# Substitutions in a minibinder against an NAD biosynthesis repressor

The target is the transcriptional repressor for NAD biosynthesis in gram-positives, from Bacillota.

Target sequence: MIKIKTKQRREKLLQRLKKSQKALIGSQLAEEFGVSRQVIVQDIALLRAQGEKIVATSQGYFYEENLGMPTVKASIACRHDDQEELKDELLTVVNYGGRIIDVKVEHPIYGELCGNLMISSVEDVENFVHNYHQNEAALLSKLTDGVHLHTIEAVNEQVLEKIKDELDEKGYLLEE

Starting binder sequence: MSERAIRRLQREFPRYFEEVMEEIRELPPEERNTVIQADEDAGVLFIVRDGRLFDVIGVDEDGEVFNVLPLFLL

Backbone model:
Amino acid sequence: MIKIKTKQRREKLLQRLKKSQKALIGSQLAEEFGVSRQVIVQDIALLRAQGEKIVATSQGYFYEENLGMPTVKASIACRHDDQEELKDELLTVVNYGGRIIDVKVEHPIYGELCGNLMISSVEDVENFVHNYHQNEAALLSKLTDGVHLHTIEAVNEQVLEKIKDELDEKGYLLEE
Amino acid sequence: MSERAIRRLQREFPRYFEEVMEEIRELPPEERNTVIQADEDAGVLFIVRDGRLFDVIGVDEDGEVFNVLPLFLL
């Protein structure tokens, strides 16, 4: 199905993001393009599905190429025994200057499942944990024994190694 | 995101997930990069890349976007 007007809007939205040096707020984009916030969300989702590197943050959307400073990333394997340890794990990362990009779980039926987190502040951790506590069971993780991976991002290797050391001292890292 | 929206999501997500994962398996080669909504009125979007689930995002009644999968993976 071809929606010519919608396709033109998505192309203009993509170009708007590519030219911006700062994050663009979803509500401001909705006003600028004369559509609802939900239409902007759907447009961004489709652009991301098509491979565009658009990052959603608490400050809005931006094109990944337009990030100001380079960062370093690492994949870490974690396990927690309860929700309090989960919260402490996430806080440890953000309190030492990191960002949790995602969570990945190897599911026996569906393969690798990856959930985007983009947790970079104590407030982000608190909001996530609040929503998590209203969920009695992690339906998709029951067959994984609580083992999960995170992609962690930090400004440099020194910060990243400090985060890993703190997680290890608390017993949250799985050694590999 | 409101507590009411989260409770509805938690109740309905297992069905949405199974239905969409089956739909993803049936995608033709030319539609391997797409977005699927399991329910016409649901504010949950499944982002598909290269024929595989890439992300699941939700939109609450106020239009705020949130990441769905971590609530069910952790």

All structures and effects described here come from computation, and none was measured in an experiment.

## The third strand and the C-terminal segment

What does I57K do in the binder's third strand? It comes out far behind the starting design in the prediction. I57 only grazes the target's V41, A45 and R48, and with lysine the binder has no reliable placement. A positive charge near R48 and two nonpolar side chains is plausibly unwelcome, though the substitution could also disturb the binder's own fold.

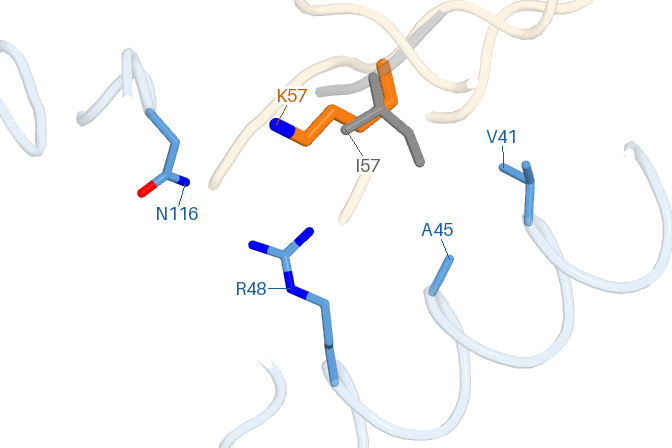
I57K laid onto the earlier pose near target V41, A45 and R48, with the old side chain gray, the new one orange and target residues blue. Only one of the repeated predictions is pictured each time, with dashes for its possible hydrogen bonds; the text follows the consensus of the predictions, so the two can differ.

How does F17T+L69Q+L73V+L74I fare against the starting design, still the running best? It is a much poorer predicted binder. In the first helix, F17 rests against the target's Y110, L113 and L140. At the C-terminal end, L69 meets target G115, L73 meets V103, V105 and L113, and L74 nestles among L86, V103, F128, H148 and H150. Smaller, more polar or differently branched side chains may fit these surfaces badly, but the model cannot place the variant, and no single substitution can be blamed.

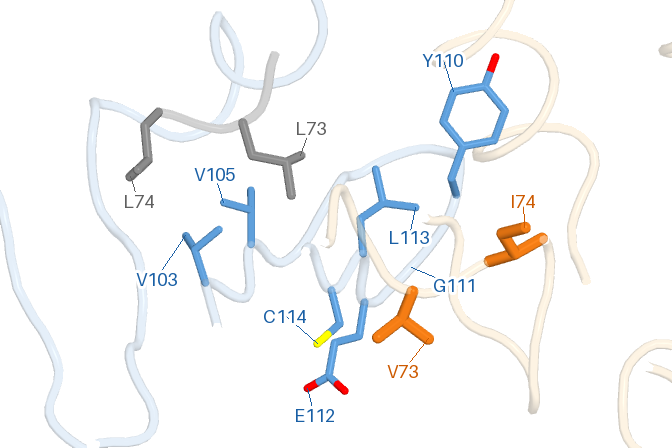
L74I and L73V laid onto the earlier pose, near target V103, V105, Y110 and L113.

What follows from P14I+N33L+L69V+P70L? The design falls far behind in the prediction. The binder's P14 has no lasting target contact, and its N33 only brushes the target's A49 and Q50. In the second helix, however, L69 lies against target G115, and P70 fits among V103, G115, L117 and F128. The variant has no dependable binding position. Losing the compact, rigid proline at 70 is one possible cause, although this step does not isolate it.

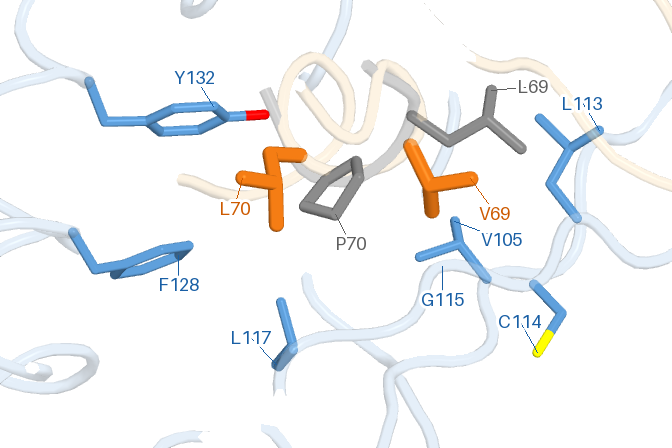
P70L and L69V with target L113, G115, L117 and F128.

And what of D55Y alone, in the third strand? It makes a far poorer predicted binder. D55 forms a salt bridge with the target's R48 and a hydrogen bond to its N116. Tyrosine removes the negative charge and adds a large ring, and the complex is no longer modelled with confidence. This suggests that the site favors a short, acidic side chain.

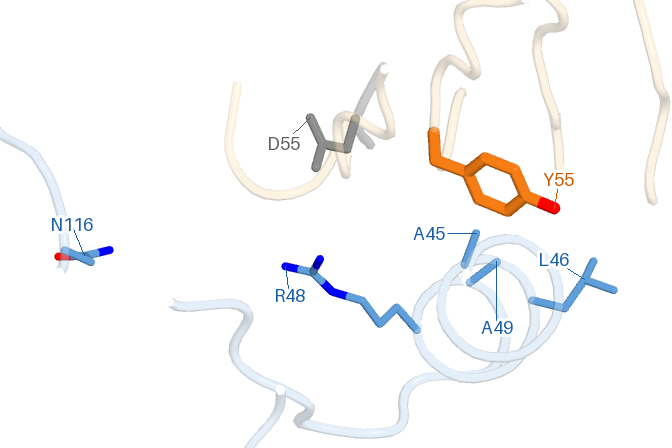
D55Y with target A45, R48, A49 and N116.

Where does I6K+F17W+N67L+L73Y stand? In the prediction it lands far behind the running best. The binder's I6 leans on target N131, and its N67, in the fourth strand, hydrogen-bonds to the backbone of target N116, which a leucine side chain cannot do. Tryptophan and tyrosine also add bulk where F17 and L73 meet the target's L113. Any of these changes could explain why no clear binding arrangement emerges.

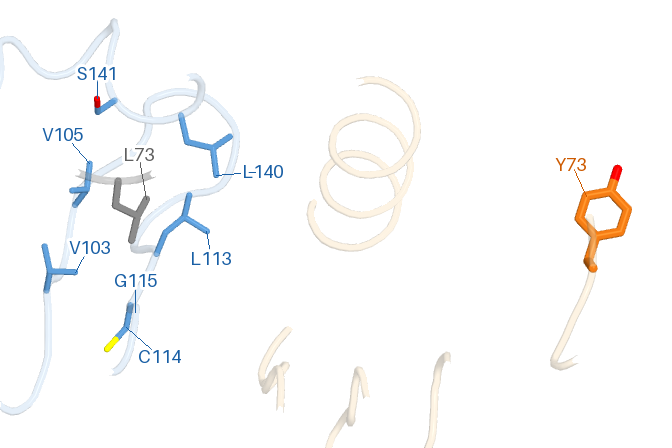
L73Y laid onto the earlier pose, near target V103, V105 and L113.

## Loops, sheet and tail

What is the effect of G43A, in a binder loop? The result is a much poorer predicted binder. G43 makes no steady contact with the target, so contacts do not explain why the variant cannot be placed reliably. Glycine can adopt backbone angles that are costly for alanine, and the loop may need them to position the neighboring strands.

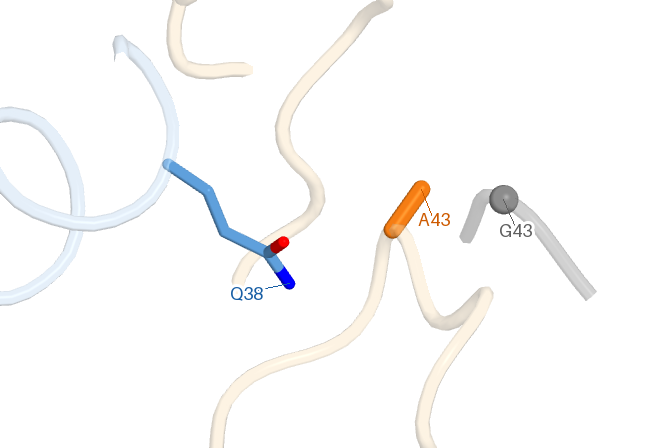
G43A with target Q38.

How does the C-terminal set L69R+L71G+L73Y+L74E compare with the running best? It comes out far behind in the prediction, with no trustworthy model of the complex. These leucines all touch the target: L69 at G115, L71 at F128 and N131, and L73 and L74 around V103. Glycine removes a side chain and tends to loosen a helix, while arginine and glutamate bring charges to a largely nonpolar surface. Together the substitutions probably dismantle this hydrophobic patch.

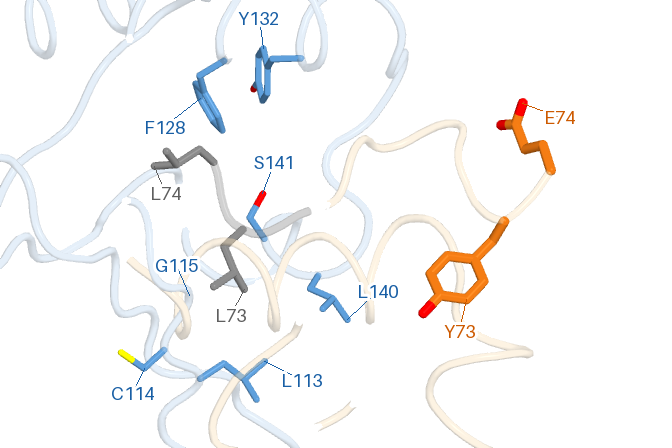
L74E and L73Y laid onto the earlier pose, near target L113, F128, Y132 and L140.

What happens with Q10R+P70S+F72L+L74F? This is a far poorer predicted binder than the running best. The binder's Q10 hydrogen-bonds to the backbone of target N131, F72 covers target L140, and P70 and L74 share V103 and F128. Serine offers less nonpolar surface than proline, and phenylalanine may be too large for the space L74 fills. The variant's position on the target is uncertain, so these remain untested explanations.

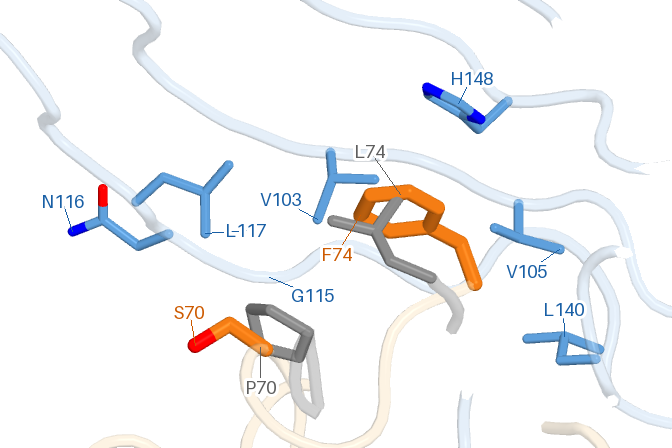
L74F and P70S with target V103, G115, L117 and H148.

What does V35Y+I47Q+N67T+L73S bring? The prediction puts it far behind. On the binder's first two strands, V35 sits against the target's A45 and L46, and I47 against A45, R48 and A49. The small alanines may leave too little room for tyrosine and offer glutamine no polar side chain to pair with. The step also alters N67, which bonds to target N116, and removes the hydrophobic bulk of L73. No convincing complex results, and the causes cannot be separated.

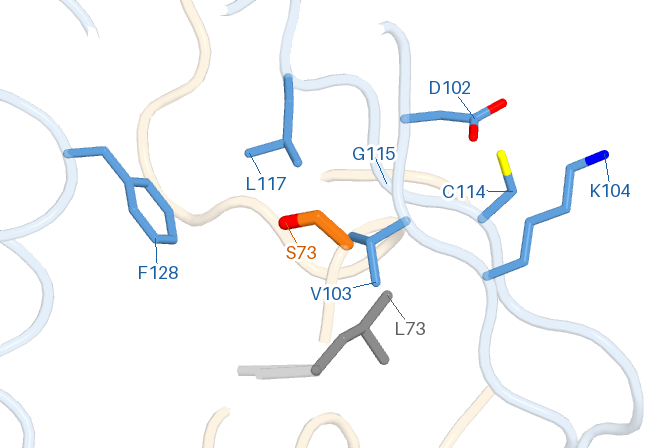
L73S laid onto the earlier pose, near target V103, C114, G115 and L117.

## Along the first helix

What does F17L do by itself in the first helix? It comes out ahead of the starting design in the prediction and becomes the running best. F17 reaches the target's Y110, L113 and L140, whereas leucine keeps only Y110. Elsewhere, the binder's I6 gains contact with target Q134, L71 gains Y132, and the backbone of L74 forms a hydrogen bond to H80. The smaller, still hydrophobic side chain may let the binder settle differently, with the benefit arising away from position 17.

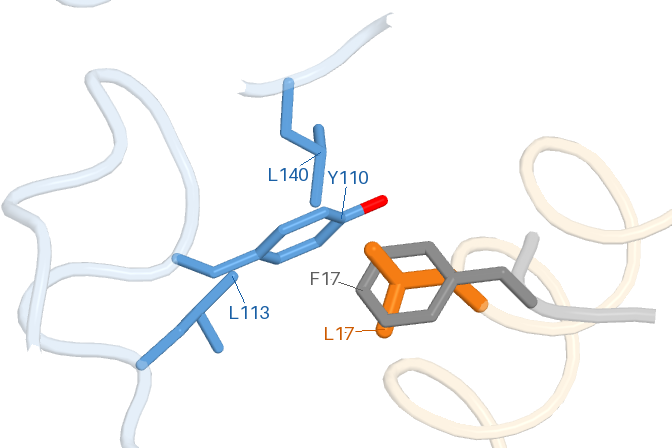
F17L with target Y110, L113 and L140.

With L17 carried forward, how does E3I+I6V+P14E+P70A fare? It is a poorer predicted binder than the running best. Position 3 still only skims the target's Q134, and position 14, which touches target L139 in the running best, keeps that contact. Valine at 6 holds target N135 but loses Q134. Alanine at 70 retains F128 while losing V103, G115 and L117. Nearby, the binder's N67 shifts from target N116 to G115, and L69 picks up C114. The smaller side chains at 6 and 70 are likely contributors, though neither is tested alone.

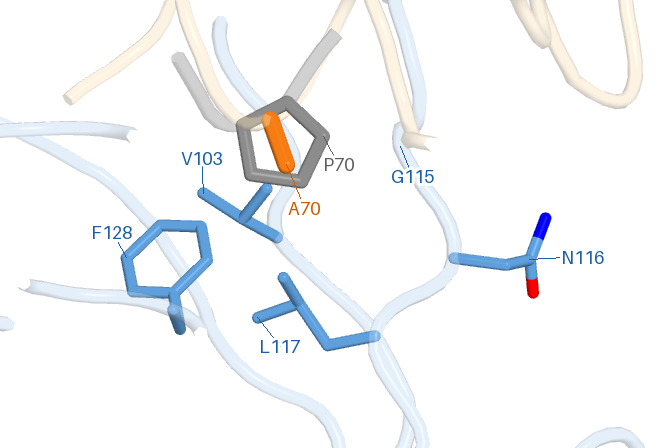
P70A with target V103, G115, L117 and F128.

What difference does Q10M make? It comes out about level in the prediction, and the running best stays as it is. Q10 now lies against the target's N135 and A137. Methionine keeps N135 and loses A137, while the binder's E3 settles against target Q134. Glutamine's amide makes no hydrogen bond to the target in the running best, which may be why a nonpolar side chain of similar length serves about as well.

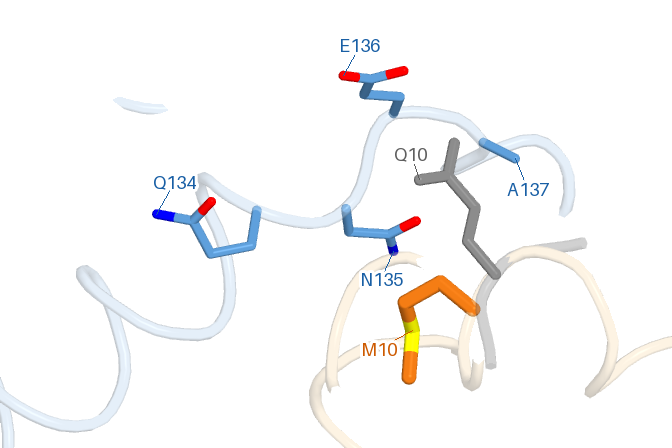
Q10M with target Q134, N135 and A137.

## The sheet and the first helix

What is the result of D55H in the third strand? The design drops far behind the running best in the prediction. Histidine cannot reproduce the salt bridge between D55 and the target's R48, and the model finds no secure placement. As with tyrosine, a ring replaces a small acid, so lost charge, added bulk or both may be responsible.

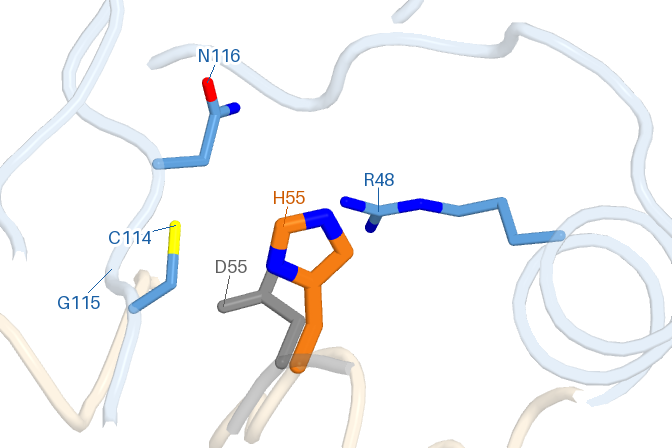
D55H with target R48, G115 and N116.

How does Q10M+L17F+R25P+F66L compare? It is a better predicted binder and takes over as the running best. M10 again keeps the target's N135, and the restored F17 touches L113 as well as Y110. Position 25 stays clear of the target, and L66, in the fourth strand, makes a faint new contact with target N131. The binder's E3 also gains a hydrogen bond to target H130, and the backbone of D60 gains one to Q38. Q10M alone made little difference and F17L helped earlier, so the gain may involve positions 25 and 66 or the combination as a whole.

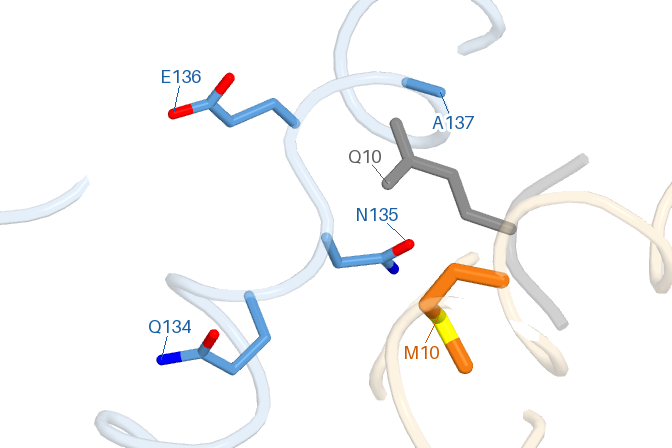
Q10M with target Q134, N135, E136 and A137.

Building on that design, what does A5S+P14L+E23R+V68I do? It comes out ahead in the prediction and is carried forward. None of these positions touches the target steadily before or after, and the binder's E3 actually loses its hydrogen bond to target H130, so contacts do not explain the gain. All the substitutions lie in binder helices, and replacing proline at 14 might steady the first helix, but that is only an inference.

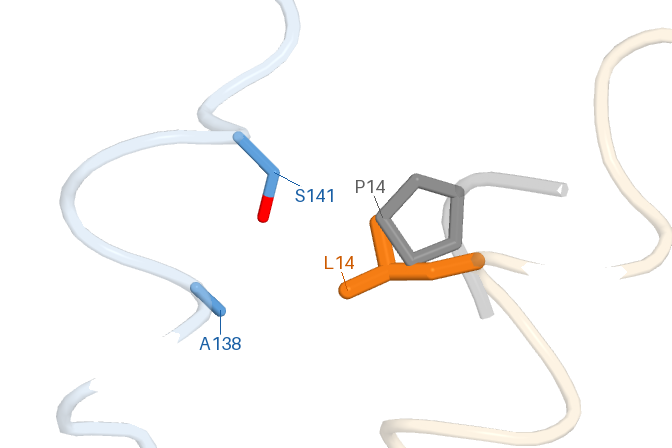
P14L with target A138 and S141.

Where does E3F+I6V+F17R+E64S leave the design? It is a far poorer predicted binder, and the running best is unchanged. The binder's E3 rests on target H130 and Q134, I6 on N131 and Q134, and F17 on Y110 and L143, while E64 only just reaches R37. Arginine at 17 would bring a charge into a hydrophobic contact, a plausible reason why the variant cannot be placed, though the other substitutions may contribute.

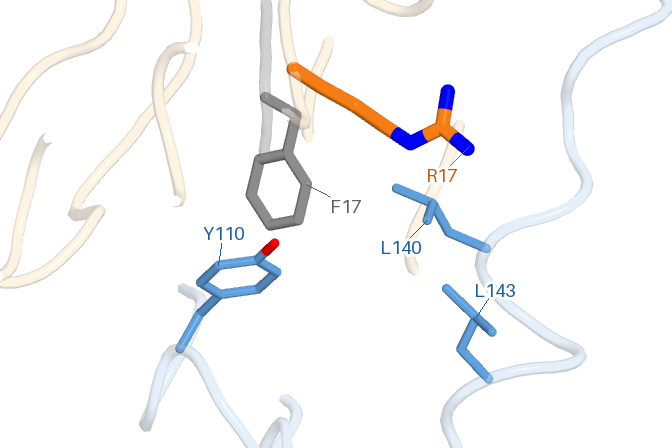
F17R with target Y110, L140 and L143.

## What the target wants from a binder

The best design overall carries A5S+Q10M+P14L+E23R+R25P+F66L+V68I, with the original F17 restored. It is a far better predicted binder than the starting design, and its interface is modelled with confidence.

Final binder sequence: MSERSIRRLMREFLRYFEEVMERIPELPPEERNTVIQADEDAGVLFIVRDGRLFDVIGVDEDGEVLNILPLFLL

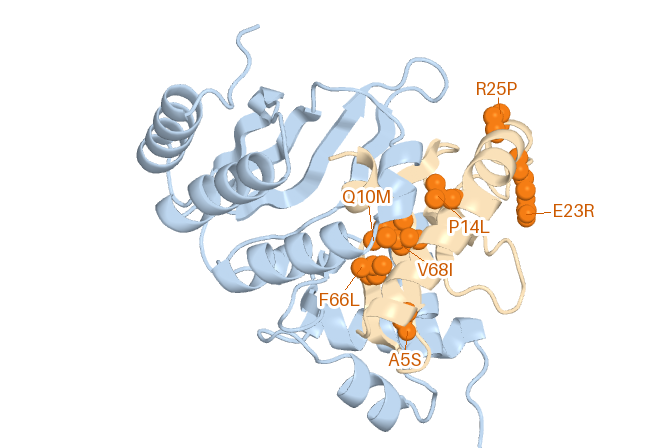
The whole final complex, with the target pale blue, the binder pale orange and side chains that differ from the start as orange spheres.

The predictions favor a hydrophobic C-terminal segment, with the binder's P70, L73 and L74 gathered around target V103, L71 against F128 and Y132, L69 against G115, and F72 against L143. Every step that alters these positions comes out behind, although each changes several residues at once. Binder position 17 suits phenylalanine or leucine against target Y110, and position 10 accepts glutamine or methionine.

On the sheet, the predictions favor aspartate at binder position 55, paired with target R48, and keep N67 bonded to the backbone of target N116. The aliphatic V35, I47, V59 and V65 cover the target helix that carries V41 and A45.

The clearest things to avoid, each predicted to be costly alone, are tyrosine or histidine at binder position 55, lysine at 57 and alanine in place of G43. Charged or much smaller side chains in the hydrophobic patches also look unfavorable, on weaker evidence. The predictions favor keeping these main contacts while varying the helix positions around them.